Engineer: The target is a lytic transglycosylase domain-containing protein from Alphaproteobacteria, possibly just one domain: SQACAPSVAPETLAAIAHVESRFNPLAIGVNRGGRRPPPARDAAEAARMARSLLATGANLDLGLAQINSSNLTWLGLTVEQAFDPCRNLAAAATVLRAGYQVSGPTAEDAQTALRVALSRYNTGDASRGFRNGYVGRVENAAVTLRLSAPPSSTLPTI

The starting design is a 63-residue minibinder: SAFEFLSEALTLMGLYYQSPPEKRKAIAEKIKKLLNSEKAKEFEEKFGMTAEEFMERIKKLLQ

Where does it sit?

Analyst: Its first helix lies across target Pro10, Ala14, Phe23, Pro25, Pro85 and Leu89, while its fourth reaches target His18, Phe23, Ala141, Thr144 and Leu145. All structures and binding effects here are computed, not measured, and may be mistaken.

Engineer: Take L6A with L61K. Binder Leu6, in the first helix, touches target Pro10 and Leu89; Leu61, in the fourth, touches His18, Ala141, Thr144 and Leu145. Is predicted binding more or less avid?

Analyst: Far less avid, it seems, with no reliable pose. Either trimming a hydrophobic contact or putting charge into one could be responsible.

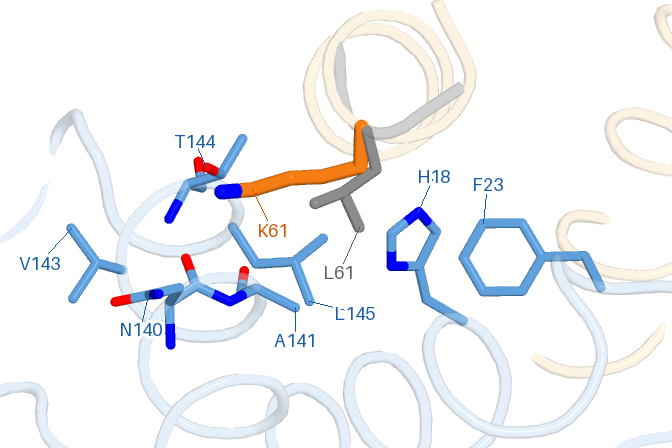
L61K laid onto the earlier pose near target His18, Ala141 and Leu145, with the old side chain gray, the new orange and target residues blue. The close-ups each come from a single predicted structure, whose polar contacts are dashed; a bond that most other predictions lack is treated as absent in the text.

Engineer: How does L61Q alone, at that same contact, compare with the running best?

Analyst: Its predicted affinity falls far short. Gln61 keeps leucine's neighbors and adds backbone hydrogen bonds with target His18 and Ala141, but these probably cannot repay the cost of burying a polar amide.

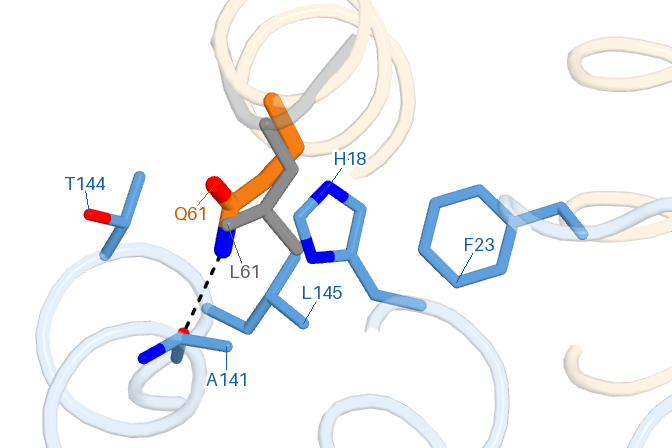
L61Q beside target His18, Ala141, Thr144 and Leu145.

Engineer: Is L61N, a shorter amide there, a stronger binder?

Analyst: No, it is predicted to be much weaker. Asn61 hydrogen-bonds to target His18, Thr144 and the Ala141 backbone, yet packs only against His18. Hydrogen bonds again appear a poor substitute for nonpolar contact.

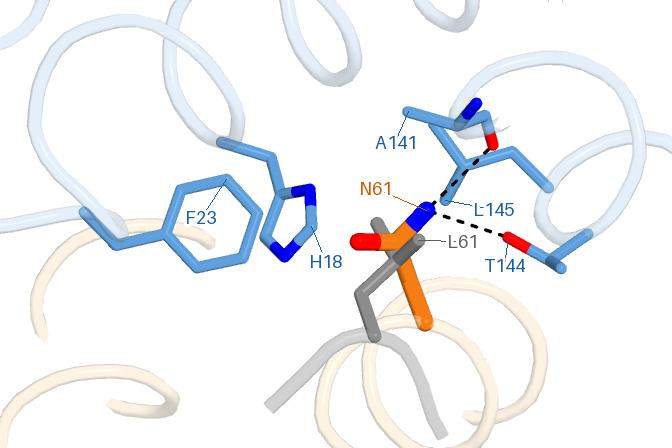
L61N beside target His18, Ala141 and Thr144.

Engineer: Now L10A with L61R. Binder Leu10, in the first helix, rests on target Ala14 and Phe23, and Leu61 on the His18 patch. Does this bind more tightly?

Analyst: No; modelled binding is far weaker, and no convincing pose emerges. Lost packing at 10 and a bulky charge at 61 are both plausible causes.

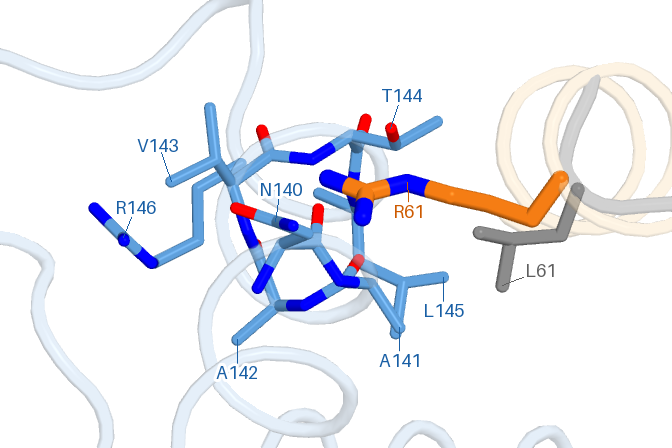
L61R laid onto the earlier pose near target Ala141, Thr144 and Leu145.

Engineer: L6K replaces the leucine against target Pro10 and Leu89. More or less avid?

Analyst: Much less, by prediction. This replacement alone leaves the binder without a dependable pose, suggesting that those nonpolar neighbors accommodate a charge badly.

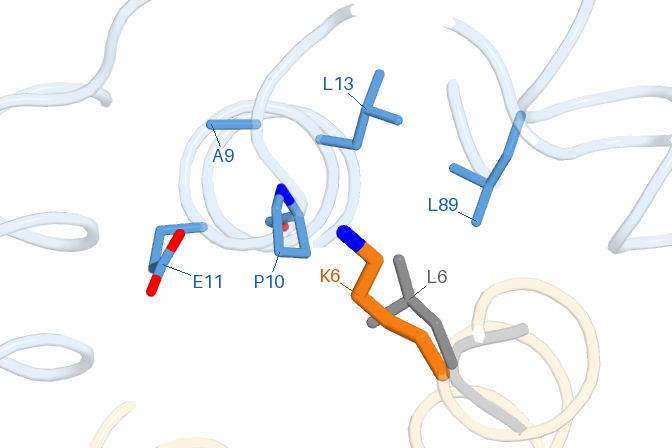
L6K laid onto the earlier pose near target Pro10, Leu13 and Leu89.

Engineer: How does Q18E with R57L compare? Binder Gln18, in the first helix, hydrogen-bonds to target Asn24; Arg57, in the fourth, leans on Leu145.

Analyst: It closely matches the running best in predicted affinity and is not kept. Glu18 has no steady partner, Leu57 still meets Leu145, and binder Phe43 and Phe54 gain target Pro10. Losses and gains may cancel.

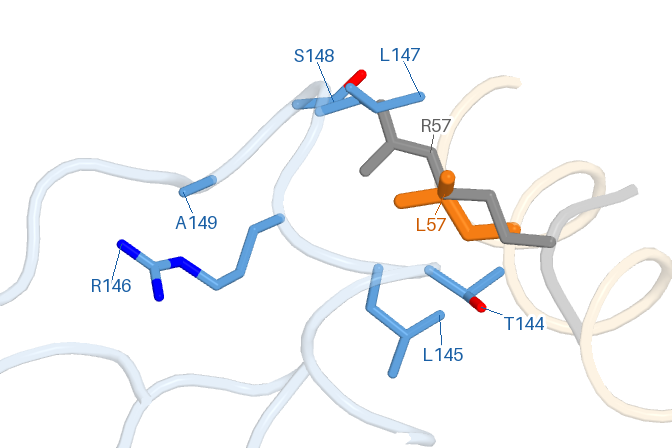
R57L near target Thr144, Leu145 and Arg146.

Engineer: R57Y with L61V changes both of those binder residues that touch target Leu145. Is it stronger?

Analyst: No, far weaker in the model. Tyr57 reaches target Ala14, Thr144 and Leu145 and hydrogen-bonds to the Ala141 backbone, while Val61 retains only His18. Tyrosine may intrude, or branched valine may fit poorly; the pair cannot tell us which.

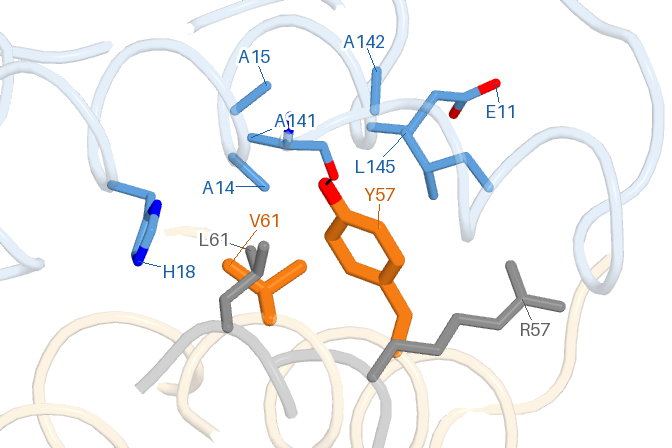
R57Y and L61V near target Ala14, His18, Ala141 and Leu145.

Engineer: L6G with Q18F alters the binder's contacts with target Pro10 and Leu89, and with Asn24. Does it bind more tightly?

Analyst: No; predicted binding is much weaker, with no trustworthy pose. Glycine removes a side chain and tends to loosen helices, while phenylalanine cannot make glutamine's hydrogen bond. Either could matter.

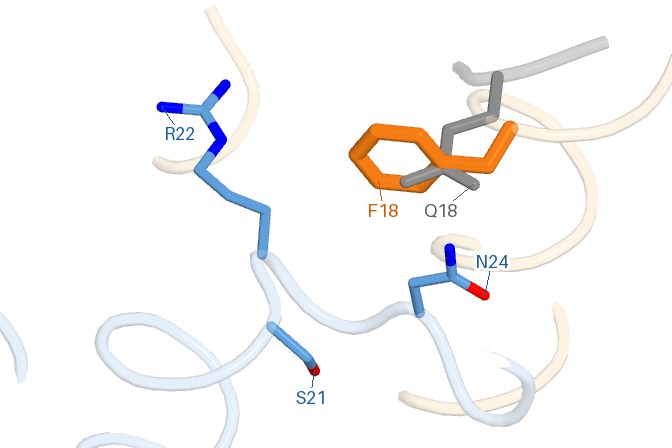
Q18F near target Ser21, Arg22 and Asn24.

Engineer: Next, R57E with I58V, in the fourth helix. Binder Arg57 touches target Leu145, and Ile58 touches Phe23. More or less avid?

Analyst: Apparently neither; predicted binding looks unchanged, so the starting design stays. Both replacements keep those partners, although binder Leu62 loses target Arg22. The charge at 57 seems to matter little.

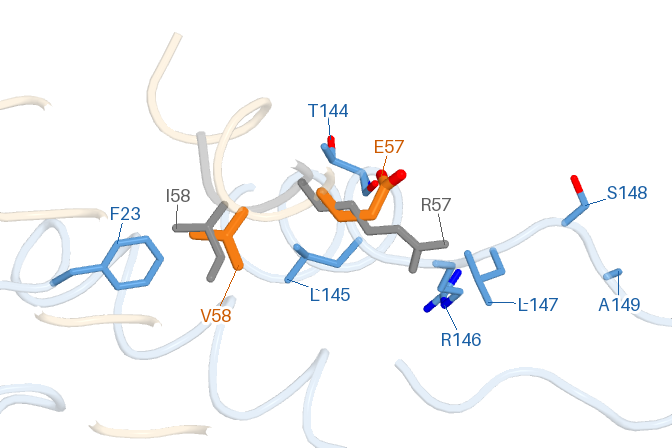
R57E and I58V near target Phe23, Leu145 and Arg146.

Engineer: How does L6F with E53D compare? Binder Leu6 sits on target Pro10 and Leu89, while Glu53, in the fourth helix, only grazes Ser148.

Analyst: Predicted affinity is about level, and neither is retained. Phe6 keeps both partners and adds Ala14, but binder Ser7 loses target Pro85 and Cys86. Asp53 makes no lasting contact. Position 6 apparently has room for a larger hydrophobic group.

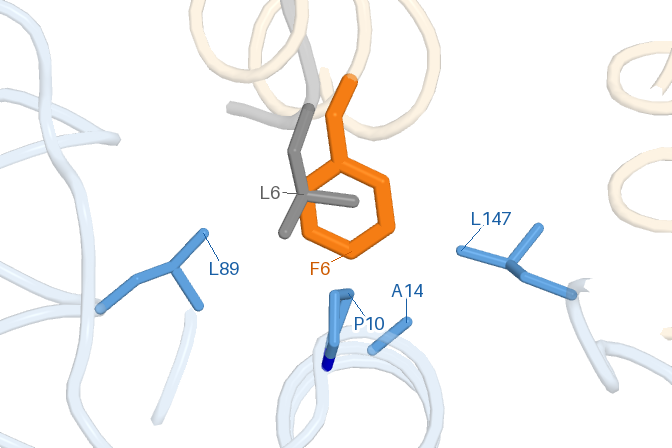
L6F beside target Pro10, Ala14 and Leu89.

Engineer: Consider E4D with F47Y. Binder Glu4, in the first helix, brushes target Cys86; Phe47, in the third, touches Pro10. Is this stronger?

Analyst: Yes, it is predicted to be stronger and becomes the running best. Tyr47 keeps Pro10 and adds Leu147, while Asp4 just skims Cys4 and Cys86. The broader aromatic contact may help, though neither replacement is isolated.

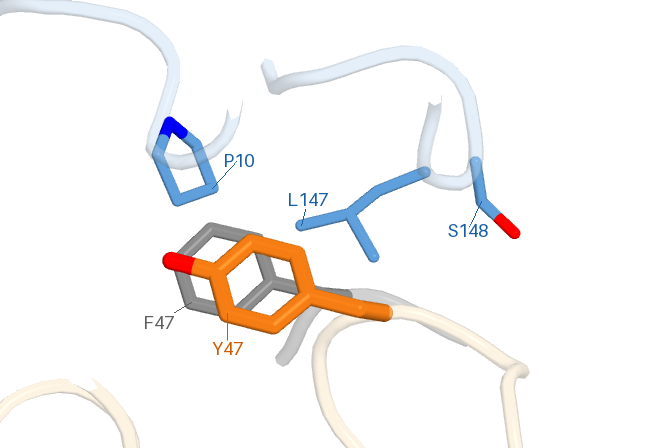
F47Y beside target Pro10, Leu147 and Ser148.

Engineer: On that design, L61F replaces the leucine among target His18, Ala141, Thr144 and Leu145. Does it bind more tightly?

Analyst: No; computed binding is far weaker. Phe61 touches the same residues, so the contacts don't explain it. Perhaps the rigid ring fits badly, making shape as important as hydrophobicity.

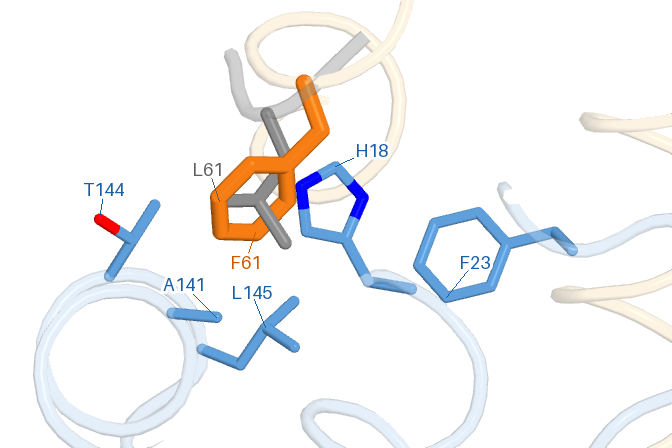
L61F beside target His18, Ala141, Thr144 and Leu145.

Engineer: L62W changes the fourth-helix leucine lying on target Phe23. More or less avid?

Analyst: Less avid, the prediction says. Trp62 touches Arg22 as well as Phe23, and binder Leu61 also gains Phe23. The added contacts don't account for the decline; the large ring may be awkward here.

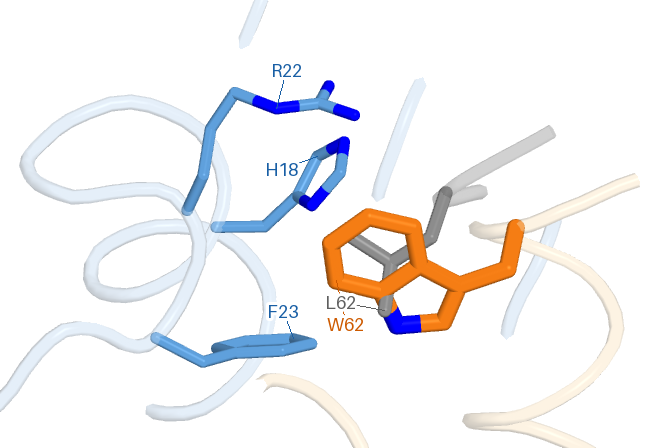
L62W beside target His18, Arg22 and Phe23.

Engineer: How does S1N with L6I compare? The binder's terminal Ser1 hardly reaches target Gln2, and its Leu6 now touches just Pro10.

Analyst: It outperforms the running best in predicted affinity, and both carry forward. Asn1 packs against target Ser1 and hydrogen-bonds to its backbone, while Ile6 keeps Pro10. Binder Phe3 gains target Pro10, Leu15 gains Pro25, and Gln18 bonds to Asn24. The first helix may sit better, through either replacement.

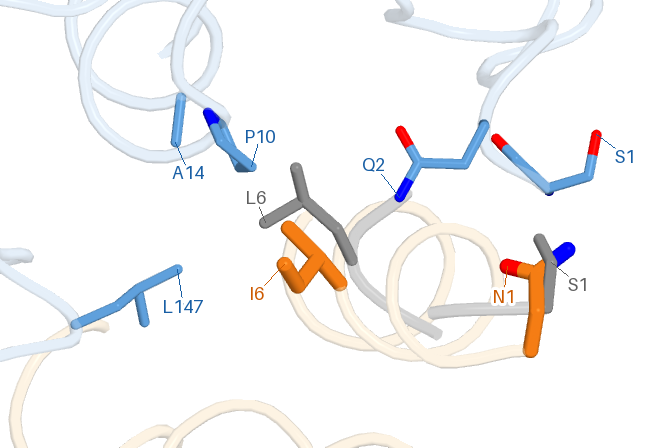
L6I and S1N near target Ser1, Gln2 and Pro10.

Engineer: Now L10M with R57Q. Binder Leu10 touches target Ala14 and Phe23; Arg57 now meets Thr144 and hydrogen-bonds to the Arg146 backbone. Is it stronger?

Analyst: No, weaker as modelled. Met10 adds Leu89, and Gln57 touches Thr144 and Leu145 without that bond. Methionine's flexibility or the missing bond could be the cost.

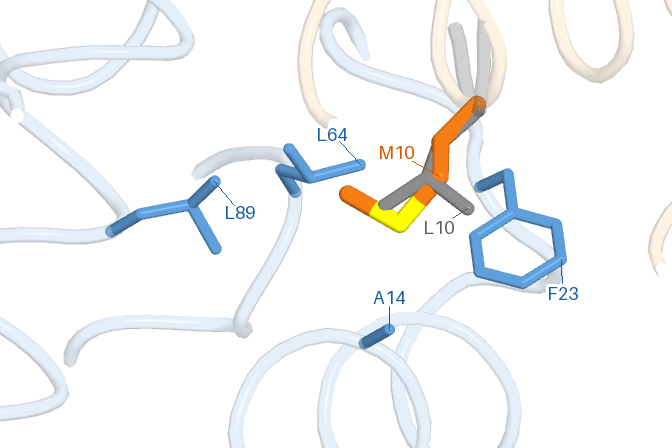
L10M beside target Ala14, Phe23 and Leu89.

Engineer: Take F3I with L62M. Binder Phe3, in the first helix, covers target Cys4, Pro10, Leu13 and Leu89; Leu62 now touches Arg22 and Phe23. Does it bind more tightly?

Analyst: No; expected binding is much weaker. Met62 preserves leucine's contacts, whereas Ile3 loses Leu13 and Leu89. That suggests the ring's reach matters, without clearing methionine.

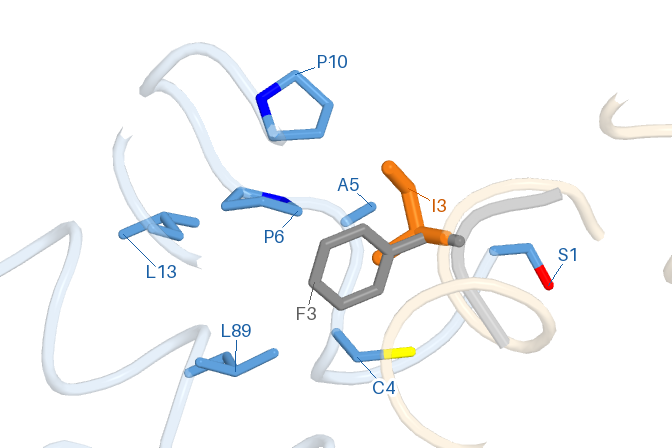
F3I near target Cys4, Pro10, Leu13 and Leu89.

Engineer: F54W with L61A comes next. Binder Phe54, in the fourth helix, touches target Leu145 and Leu147; Leu61 spans His18, Phe23, Ala141, Thr144 and Leu145. More or less avid?

Analyst: Apparently neither; predicted binding holds steady, and the running best stays. Trp54 adds Ala14, while Ala61 keeps Phe23, Leu145 and a backbone bond to His18. Tryptophan may offset the lost packing, or small nonpolar alanine may simply be tolerated.

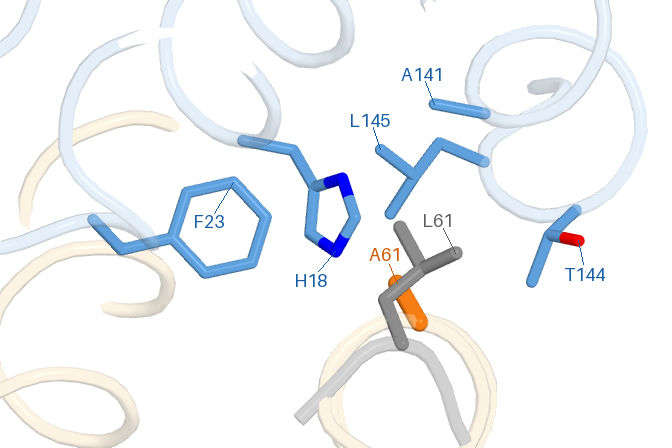
L61A near target His18, Phe23 and Leu145.

Engineer: How does R57V with L61R compare? It replaces the binder arginine at target Thr144 and Arg146, and the leucine on the His18 patch.

Analyst: Predicted affinity falls far short, with no credible pose. Charge at 61 is the likelier cause, given the other polar replacements there, although valine also forfeits arginine's hydrogen bond.

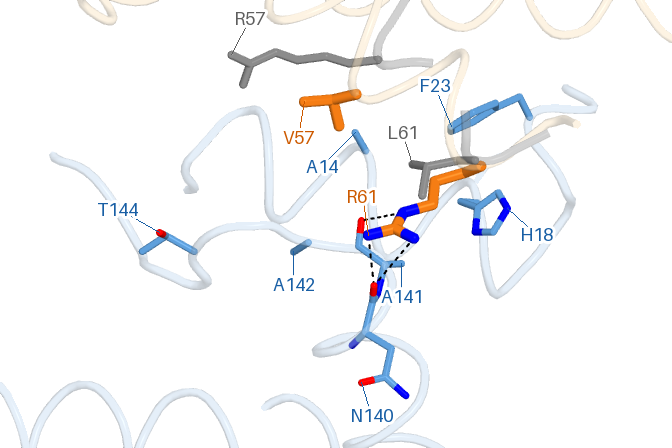
L61R and R57V near target His18, Phe23, Ala141 and Thr144.

Engineer: T11S changes the first-helix threonine against target Pro25, Leu64 and Pro85. Is it stronger?

Analyst: Yes, stronger by prediction, and it is kept. Ser11 holds both prolines and loses Leu64. Binder Ser7 regains target Pro85 and Cys86, and Leu15 gains Leu26. Removing a methyl group may let the helix settle closer.

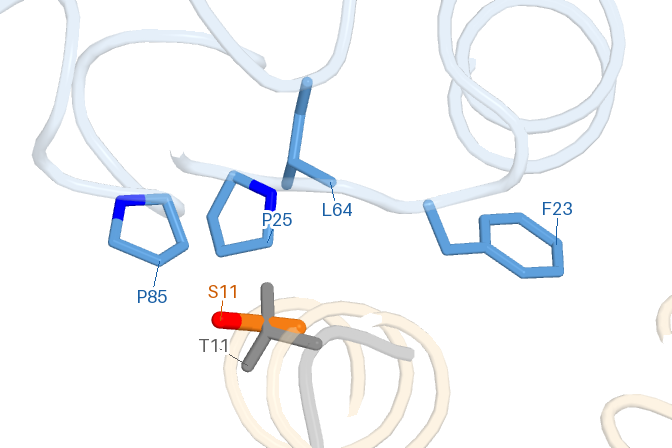
T11S beside target Pro25, Leu64 and Pro85.

Engineer: Which design is best overall?

Analyst: The one carrying S1N, E4D, L6I, T11S and F47Y, predicted to bind far better than the start, with a confidently modelled interface: NAFDFISEALSLMGLYYQSPPEKRKAIAEKIKKLLNSEKAKEFEEKYGMTAEEFMERIKKLLQ

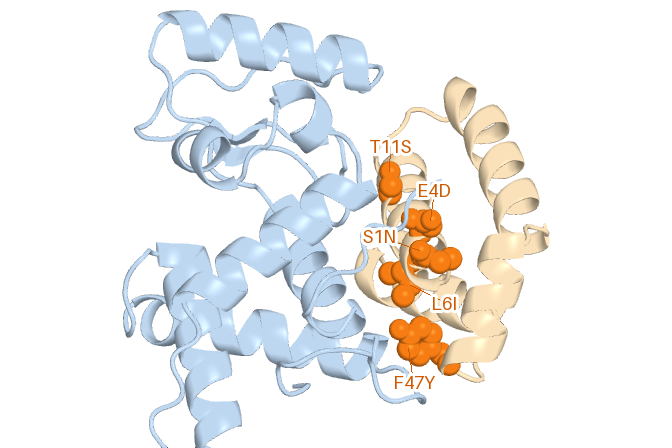
The final complex, with the target pale blue, the binder pale orange and side chains differing from the start as orange spheres.

Engineer: What does this target want from a binder?

Analyst: The predictions favor well-fitted hydrophobic side chains on two helices. On the binder's first, they favor Phe3 over target Leu13 and Leu89, a sizeable nonpolar residue such as isoleucine at 6 against Pro10, Leu10 on Ala14 and Phe23, and a small serine at 11 by Pro25 and Pro85. On its fourth, they favor Leu61 between target His18 and Leu145, and Leu62 on Arg22 and Phe23. Binder Tyr47 and Phe54 cover target Leu147, while position 57 accepts some variety.

They disfavor lysine at 6, tryptophan at 62, and polar residues or phenylalanine at 61, where alanine holds up in a design that also has Trp54. Shrinking 3, 6 or 10 looks risky, though that evidence comes from paired replacements. Extra contacts or hydrogen bonds alone do not ensure better predicted binding.